# An antibody Fv against an Arm DNA-binding domain

The surface this antibody covers is built around a helix that is charged along one stretch and hydrophobic toward its end. Beside the helix, strands contribute aromatic side chains, a methionine and a lysine. The target is an Arm DNA-binding domain-containing protein from Pseudomonadota, and the sequence here may be just one domain of it.

Target sequence: MLNDAKLRGAKPRDKAYKLTDSHRLYLEVKPSGGKLWRWNYSYDGKQKSMNFGIYPMVSLLDARTKRDEAYAVLC

Starting Fv: VH: EVQLQQSGTVLARPGASVKMSCKASGYISTGDFIHWVKQRPGQGLEWIGTIHLLSGDTSYNQKFKGKAKLTAVTSASTAYMEVSSLTNEDSAVYYCTRLNVTRGLWDVYWGQGTSVTVSS VL: DVLMTQTPLSLPVSLGDQASISCRSSQSLPTILGNTYVEWYLQKPGQSPKLLIYKVSNRASGVPDRFSGSGSGTDFTLKISRVEAEDLGVYYCFQLSGPKTFGGGTKLEIK

This is the structural model for those sequences.
């Protein structure tokens, strides 16, 4: 589970990396320092993802809400 | 402004198929979904299925599996629904609705509807 | 499948009255991280439906505060505190917590 301290404290690295929340939501931390919300889902045996926007403009609560709503719509 | 434009009225014979369209205006993002909804004359609303515009991924009401087929052509920003083996019970107005989950479930738009009449 | 039963089927009112519309699901609707996914729509004659309420109690953009939604489990309610002429039409509940289903509709009309 993520919290704001983990999100704010995440520093860029040489390669993009993930900070995982629950239910396949994660924050991708890019080498540029950008922090992008992504949600992974499966369809027809393939892994797919959606982009929910950039932290901190999109808060942790906002991203979790978008994940739940996308799941309700799709599933 | 009009967010969804649906194709025009269809008169069809029993046993035929009809394919109708729902064109989305503006930019299509990974959050865009289309619901399809049936309304028979003087009756209520019935959910048919949902399609994710960019991927073509679908979810169907079990009642409509095999009856309705949802597709999308991303380059044309258009979702399609084909209703097969038409009977009088398929005579209805068919709506598409658009929502974008990155903005939220409150951001919902409805097309004007496509009227389908099935008669012998 | 989850059935949504709306009552009443017809609700005659005078302008300025309070109106209350009920929607009951055949099964308790699950929550997803504390949210229940029930929506309310209004369809005026000759028009497409318009969203009023989402996630049980949240008003959609531009919806007057005389509209309120409530409920949990199997019982959901839409209330209109003072009915105006623009509120007349057919109201539908809609659930997204599994196979998506609409209620049968409630016609709000003048006495």
């Amino acid at each position: 589970m993520l919290n704001d301290a983990k999100l704010r404290g995440a520093k860029p690295r040489d390669k993009a990396y993930k900070l995982t929340d629950s239910h396949r939501l994660y924050l991708e931390v890019k080498p540029s320092g950008g922090k992008l919300w992504r949600w992974n889902y499966s369809y027809d045996g393939k892994q797919k993802s959606m982009n929910f926007g950039i932290y901190p403009m999109v808060s942790l609560l906002d991203a979790r809400t978008k994940r739940d709503e996308a799941y309700a719509v799709l599933c | 402004e009009v967010q969804l434009q649906q194709s025009g009225t269809v008169l069809a014979r029993p046993g035929a198929s009809v394919k109708m369209s729902c064109k989305a205006s503006g930019y299509i993002s990974t959050g865009d979904f289309i619901h399809w909804v049936k309304q028979r004359p003087g009756q209520g609303l019935e959910w048919i299925g949902t399609i994710h515009l960019l991927s073509g991924d679908t979810s169907y009401n079990q009642k409509f599996k095999g009856k309705a087929k949802l597709t999308a052509v991303t380059s044309a920003s258009t979702a399609y629904m084909e209703v097969s083996s038409l009977t009088n019970e398929d005579s209805a107005v068919y709506y598409c609705t658009r929502l974008n989950v990155t903005r939220g479930l409150w951001d919902v738009y409805w097309g004007q509807g496509t009227s389908v009449t099935v008669s012998s | 499948d989850v059935l949504m039963t709306q009552t009443p089927l017809s609700l005659p009112v005078s302008l300025g009255d309070q109106a209350s519309i009920s929607c009951r699901s055949s099964q308790s609707l699950p929550t997803i991280l504390g949210n229940t996914y029930v929506e309310w729509y209004l369809q005026k004659p000759g028009q497409s439906p318009k969203l009023l309420i989402y996630k049980v109690s949240n008003r959609a953009s531009g919806v007057p505060d005389r509209f309120s939604g409530s409920g949990s489990g199997t019982d959901f309610t839409l209330k209109i505190s003072r009915v105006e002429a623009e509120d007349l039409g057919v109201y539908y509940c809609f659930q997204l917590s599994g196979p998506k289903t609409f209620g049968g509709g409630t016609k709000l009309e003048i006495k």

None of these antibodies was made or assayed, so every structure and binding effect is a prediction.

Binder residues carry HC or LC for the heavy or light chain, and residues without either label belong to the target. Numbering is sequential along each chain and follows no antibody scheme. Each trial alters the current lead, the best design so far, and is compared with it.

At the start, HC Phe33 rests against Met50, Val73 and Leu74, while HC Asp57 forms a salt bridge with Lys48. CDR-H3 lies along the helix, and CDR-L1 covers His23, Asp68 and their neighbors.

## The heavy-chain loops on helix and strands

The first trial, HC T102V, leaves predicted affinity about the same. In CDR-H3, the threonine lies against Phe52 and makes a backbone hydrogen bond to Lys66. Valine has a similar shape but no hydroxyl, and it settles against Thr65 and Glu69 instead. One set of contacts seems to replace another of similar worth, and the starting design remains the current lead.

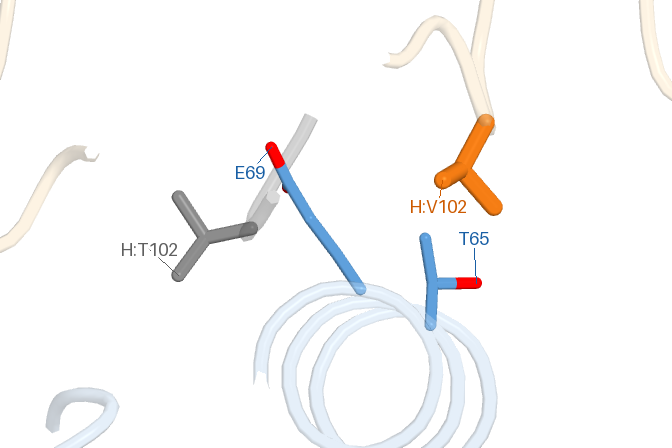
HC T102V near Thr65 and Glu69, with the old binder laid onto the new pose, the old side chain in gray, the new in orange and target residues in blue. Here and below, any dashes link polar atoms that lie close in one sampled model; a bond that most other predictions lack is treated as absent in the text.

The CDR-H2 pair HC S55T/D57Y is also computed to be neutral. HC Ser55 only grazes Lys48, and its replacement finds no lasting partner. HC Tyr57 keeps the aspartate's contact with Tyr43 and reaches Leu74, but gives up the Lys48 salt bridge. As the pose shifts, HC Asp32 pairs with Lys66, HC Phe33 leaves Leu74, and HC Thr58 loses its backbone hydrogen bond to Tyr43. Gains and losses plausibly cancel, and neither swap is kept.

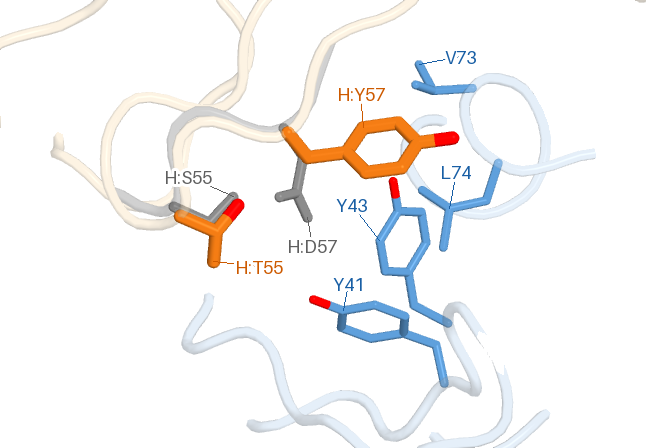
HC S55T/D57Y with Tyr41, Tyr43, Val73 and Leu74, the old binder laid onto the new pose.

HC L99N is predicted to improve binding. This CDR-H3 leucine touches Val73, whereas the asparagine holds no steady contact, so the contacts do not explain the gain. A small polar amide may simply be more comfortable than leucine near the charged Glu69. The swap is carried into the current lead.

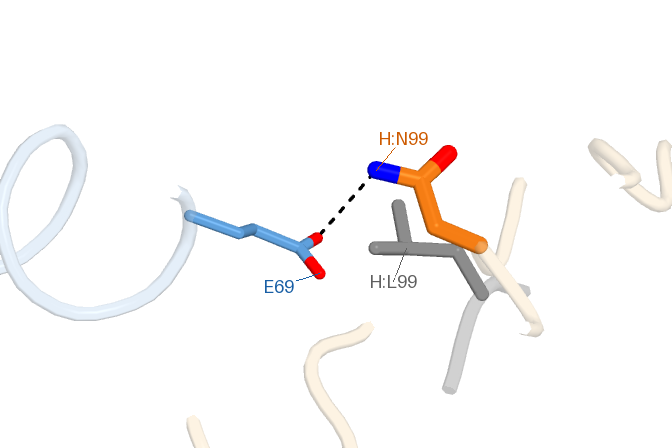
HC L99N beside Glu69, the old binder laid onto the new pose.

## Around Tyr43 and the charged stretch of the helix

With HC T58Y and LC L33H together, the modelled interface deteriorates. HC Thr58 only brushes Tyr43 in the current lead, and the tyrosine makes a backbone hydrogen bond there. In CDR-L1, the histidine retains leucine's packing against His23 and Asp68 and adds a hydrogen bond to Asp68. HC Val101 also picks up Glu69. These apparent gains do not account for the result, although a new hydrogen bond need not repay the cost of pulling polar groups out of water. Both swaps are dropped.

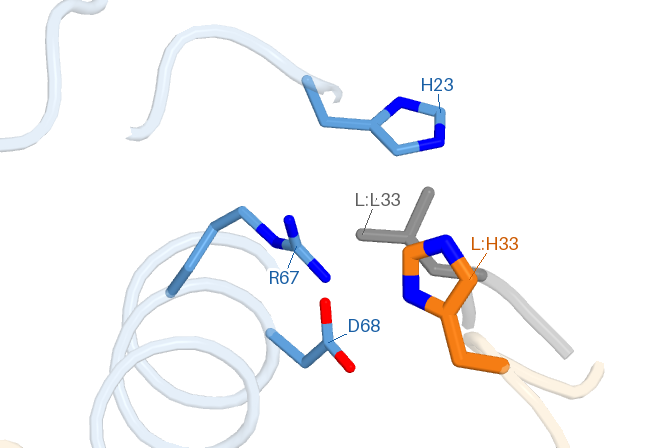
LC L33H with His23, Arg67 and Asp68.

Predicted affinity decreases sharply with HC V101T. The valine, in CDR-H3, has only a glancing contact with Lys66 in the current lead, yet the threonine variant cannot be placed reliably on the target. Because the swap exchanges a methyl for a hydroxyl at nearly constant size, polarity is the likely problem. Valine stays.

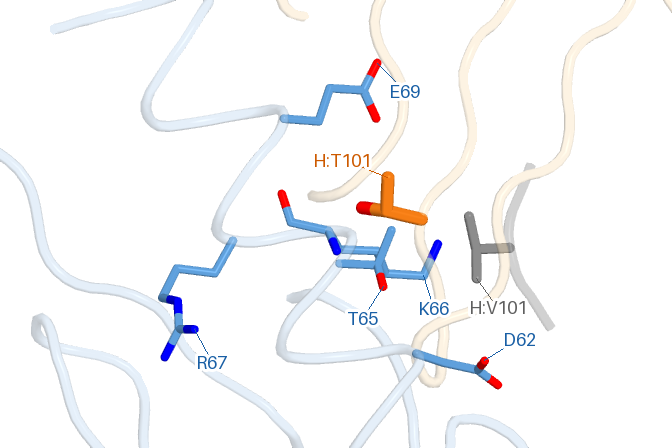
HC V101T laid onto the earlier design's pose, among Asp62, Thr65, Lys66, Arg67 and Glu69.

LC N35L is computed to be unfavorable. The CDR-L1 asparagine donates a hydrogen bond to Asp68, which a leucine side chain cannot do. Leucine merely skims Glu69, the pose moves, and HC Val101 comes against Glu69. This acidic spot appears to suit a polar partner, and the asparagine is retained.

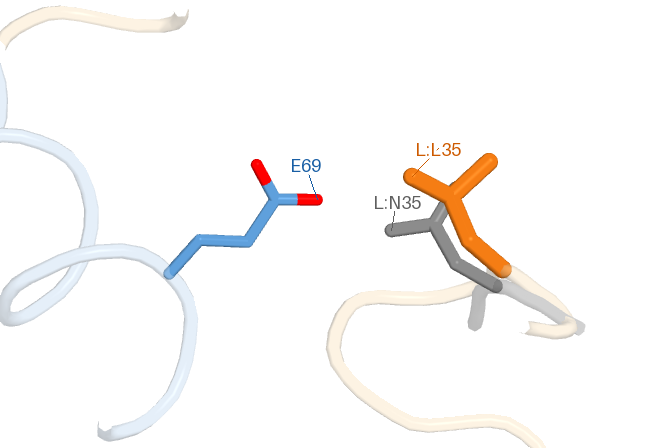
LC N35L near Glu69, the old binder laid onto the new pose.

## The hydrophobic patch and its rim

HC F33D/V101Y is predicted to impair binding severely. In the current lead, HC Phe33 of CDR-H1 covers Val73 and Leu74 while HC Val101 grazes Lys66; the variant has no trustworthy pose. A carboxylate facing hydrophobic side chains and a bulky ring in place of valine could each do harm, and this trial cannot separate them. Neither is kept.

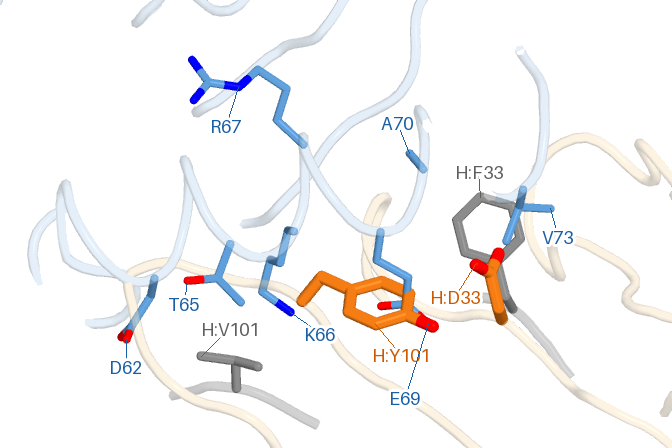
HC F33D/V101Y laid onto the earlier design's pose, with target residues including Lys66, Glu69, Ala70 and Val73.

The CDR-L3 swap LC K100T brings a large decrease in predicted affinity. The lysine lies against Val73, and in the starting design it also hydrogen-bonds to the backbone of Ala72 and Val73. With threonine, no dependable binding mode emerges. A short, branched side chain probably cannot reach the end of the helix as a long, flexible one does, and the current lead keeps its lysine.

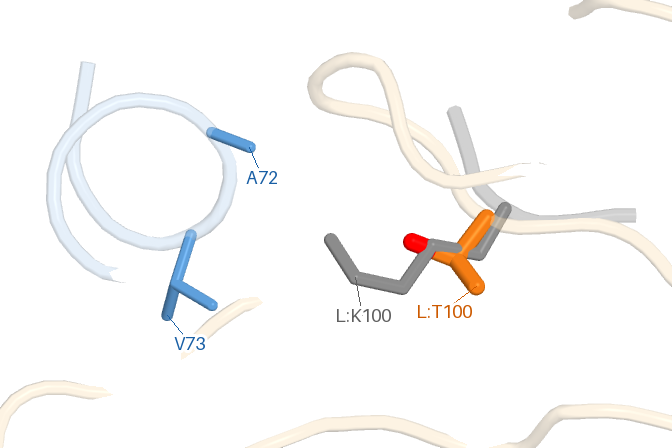
LC K100T laid onto the earlier design's pose, beside Ala72 and Val73.

HC F33Y is computed to be strongly unfavorable. Phenylalanine sits on Val73 and Leu74, and adding just a hydroxyl to it leaves the complex without a well-defined arrangement. The patch may offer that group neither room nor a hydrogen-bond partner, so a chemically conservative swap can still be a drastic one. The current lead is unchanged.

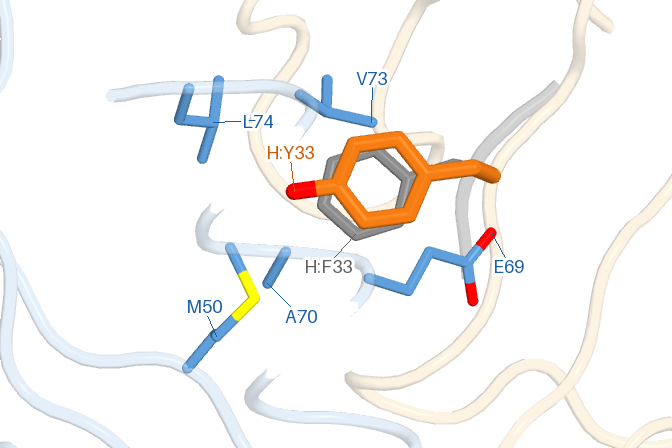
HC F33Y laid onto the earlier design's pose, with Met50, Glu69, Ala70, Val73 and Leu74.

Under HC G31P/D57N, the modelled interface deteriorates greatly. HC Gly31 in CDR-H1 has no stable contact, while HC Asp57 leans on Tyr43 and pairs with Lys48. The variant's placement is too uncertain to read new contacts. Proline could distort the loop, and asparagine removes the salt bridge's negative charge. However, HC S55T/D57Y loses that bridge at no net predicted cost, so charge alone is a doubtful explanation. The pair is discarded.

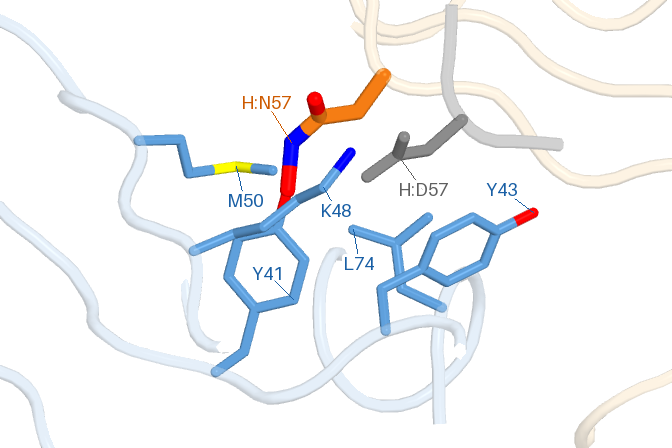
HC D57N with Tyr41, Tyr43, Lys48, Met50 and Leu74.

Predicted affinity decreases steeply with HC F33I/N99Q. Isoleucine replaces the flat ring over Val73 and Leu74 with a branched chain, and glutamine lengthens an asparagine that has no firm contact. Again no convincing pose results. Losing the ring would fit the other trials at HC position 33, but the glutamine may share the blame, and neither swap goes forward.

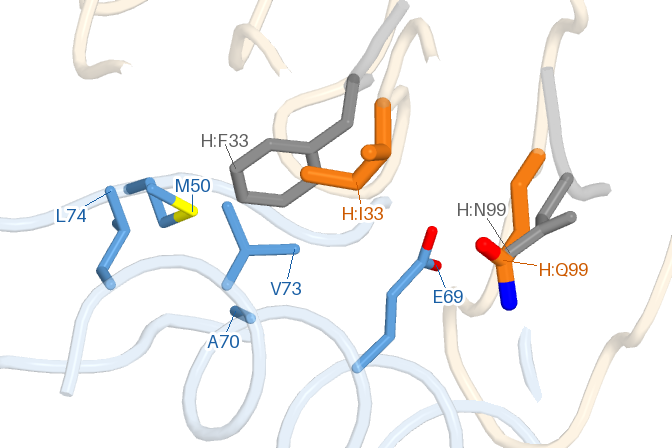
HC F33I/N99Q laid onto the earlier design's pose, with Met50, Glu69, Ala70, Val73 and Leu74.

## Near Phe52, Asp62 and Lys66

HC G31S/T102S is computed to be favorable. Where glycine offers no side chain, HC Ser31 nestles against Phe52 and hydrogen-bonds to Lys66. HC Thr102 has no persistent contact in the current lead, and serine there only just reaches Asp62. The contacts point toward HC Ser31, whose hydroxyl suits a lysine neighbor, but the trial does not isolate it. Both swaps join the current lead.

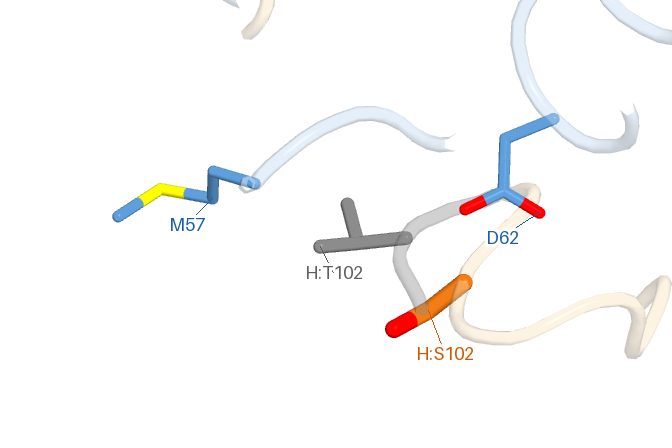
HC T102S with the target's Met57 and Asp62.

## Around Ala72, Val73 and His23

With LC L96F, predicted affinity increases. The CDR-L3 leucine scarcely reaches Ala72, whereas phenylalanine packs against it. Alanine's small side chain leaves space that a larger ring can plausibly fill. Elsewhere, HC His35 gains a hydrogen bond to Glu69 and HC Val101 closes onto Lys66, while LC Leu33 comes off Asp68. This variant becomes the current lead.

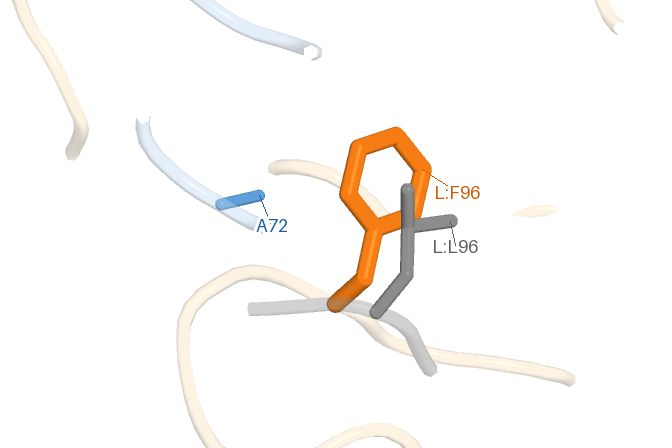
LC L96F beside Ala72.

LC L33K/F96L is predicted to impair binding greatly. Lysine keeps the contact of LC Leu33 with His23 but loses the one with Arg67, whose positive charge may repel it. Going back to leucine at LC position 96 again leaves Ala72 hardly covered. HC Thr30 gains Asn51, but HC Phe33, HC His35 and HC Asn99 all lose contacts they now make with Glu69. The reversion undoes a predicted gain, and the size of the drop suggests that the lysine adds a cost. Both swaps are set aside.

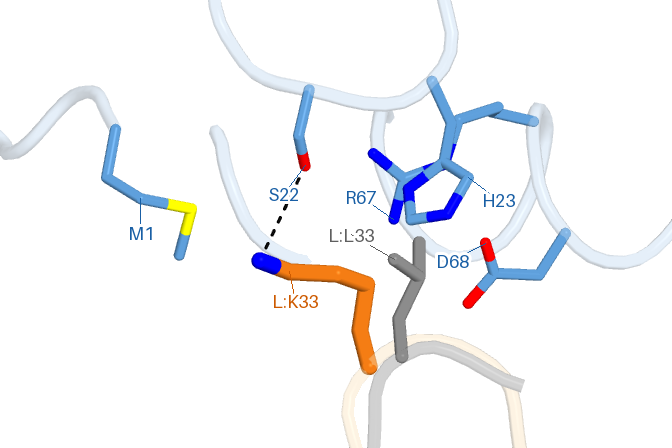
LC L33K with Met1, Ser22, His23, Arg67 and Asp68.

When HC S59H is combined with LC L33I, the modelled interface deteriorates markedly. HC Ser59 in CDR-H2 fits against Val73 and hydrogen-bonds to its backbone, while the bulkier histidine makes only faint contact. LC Ile33 keeps His23 and Arg67 and adds Asp68, but LC Tyr37 stops packing against Asp68 and HC His35 loses its bond to Glu69. Loss of the serine's close fit is a reasonable suspect, though either swap could be responsible. The current lead stands.

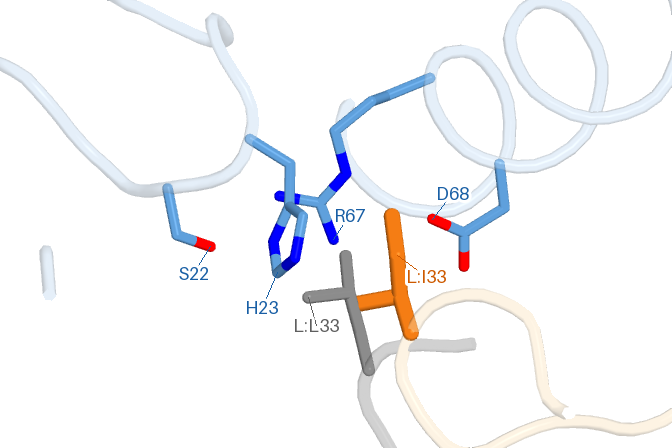
LC L33I with Ser22, His23, Arg67 and Asp68.

LC K100W is computed to be highly unfavorable. The lysine now touches Ala72 and Val73 only lightly, yet the tryptophan variant yields no reliable complex and is rejected. Such light contacts explain little. Since both a small and a large replacement fare badly, lysine's charge or flexibility may be what matters.

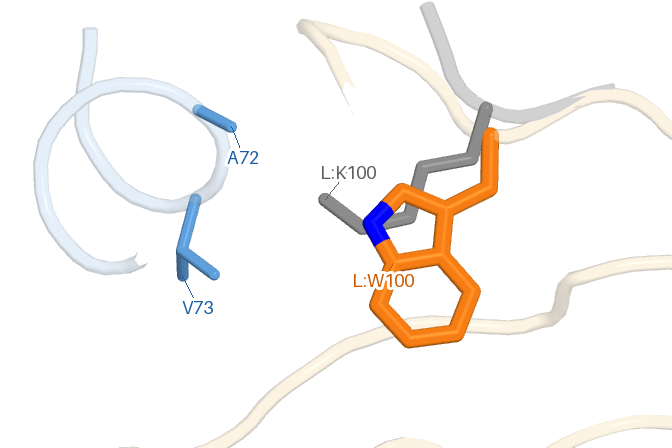
LC K100W laid onto the earlier design's pose, beside Ala72 and Val73.

## The whole interface

The best design overall carries HC G31S/L99N/T102S and LC L96F. It is predicted to bind far better than the start, and its interface is modelled with confidence.

Final Fv: VH: EVQLQQSGTVLARPGASVKMSCKASGYISTSDFIHWVKQRPGQGLEWIGTIHLLSGDTSYNQKFKGKAKLTAVTSASTAYMEVSSLTNEDSAVYYCTRNNVSRGLWDVYWGQGTSVTVSS VL: DVLMTQTPLSLPVSLGDQASISCRSSQSLPTILGNTYVEWYLQKPGQSPKLLIYKVSNRASGVPDRFSGSGSGTDFTLKISRVEAEDLGVYYCFQFSGPKTFGGGTKLEIK

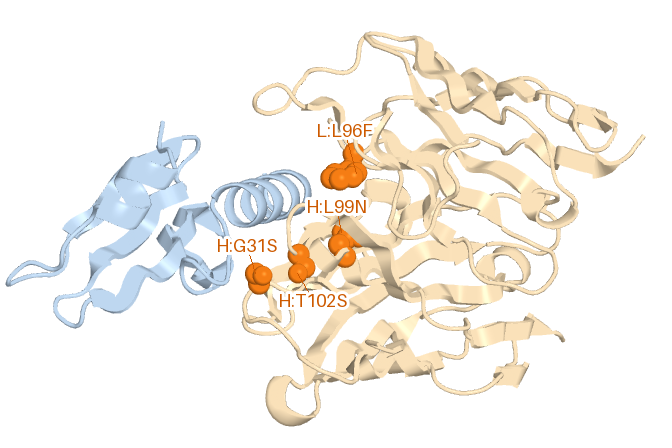
The whole final complex, with the target in pale blue, the binder in pale orange and the side chains that differ from the start as orange spheres.

The predictions favor a hydrophobic center with polar partners around it. At the center, HC position 33 calls for phenylalanine, which covers Met50, Glu69, Ala70, Val73 and Leu74. Phenylalanine is also preferred to leucine at LC position 96, over Ala72. HC position 101 does best with nonpolar valine, lying along Asp62, Thr65 and Lys66.

For the acidic residues of the helix, the predictions favor hydrogen-bond donors. In the final model, HC Asn99 and HC His35 bond to Glu69 and LC Tyr37 bonds to Asp68, and asparagine fares better than leucine at LC position 35. Lysine is worth keeping at LC position 100, near the helix end. Small serines at HC positions 31, 59 and 102 and leucine at LC position 33 also belong to the favored design, though their support comes from paired swaps. HC Asp57 engages Tyr41, Tyr43 and Lys48, but its salt bridge appears replaceable when other contacts compensate.

The clearest things to avoid, as predicted by single swaps, are a hydroxyl at HC position 33 or 101, leucine at LC position 35, and threonine or tryptophan in place of LC Lys100.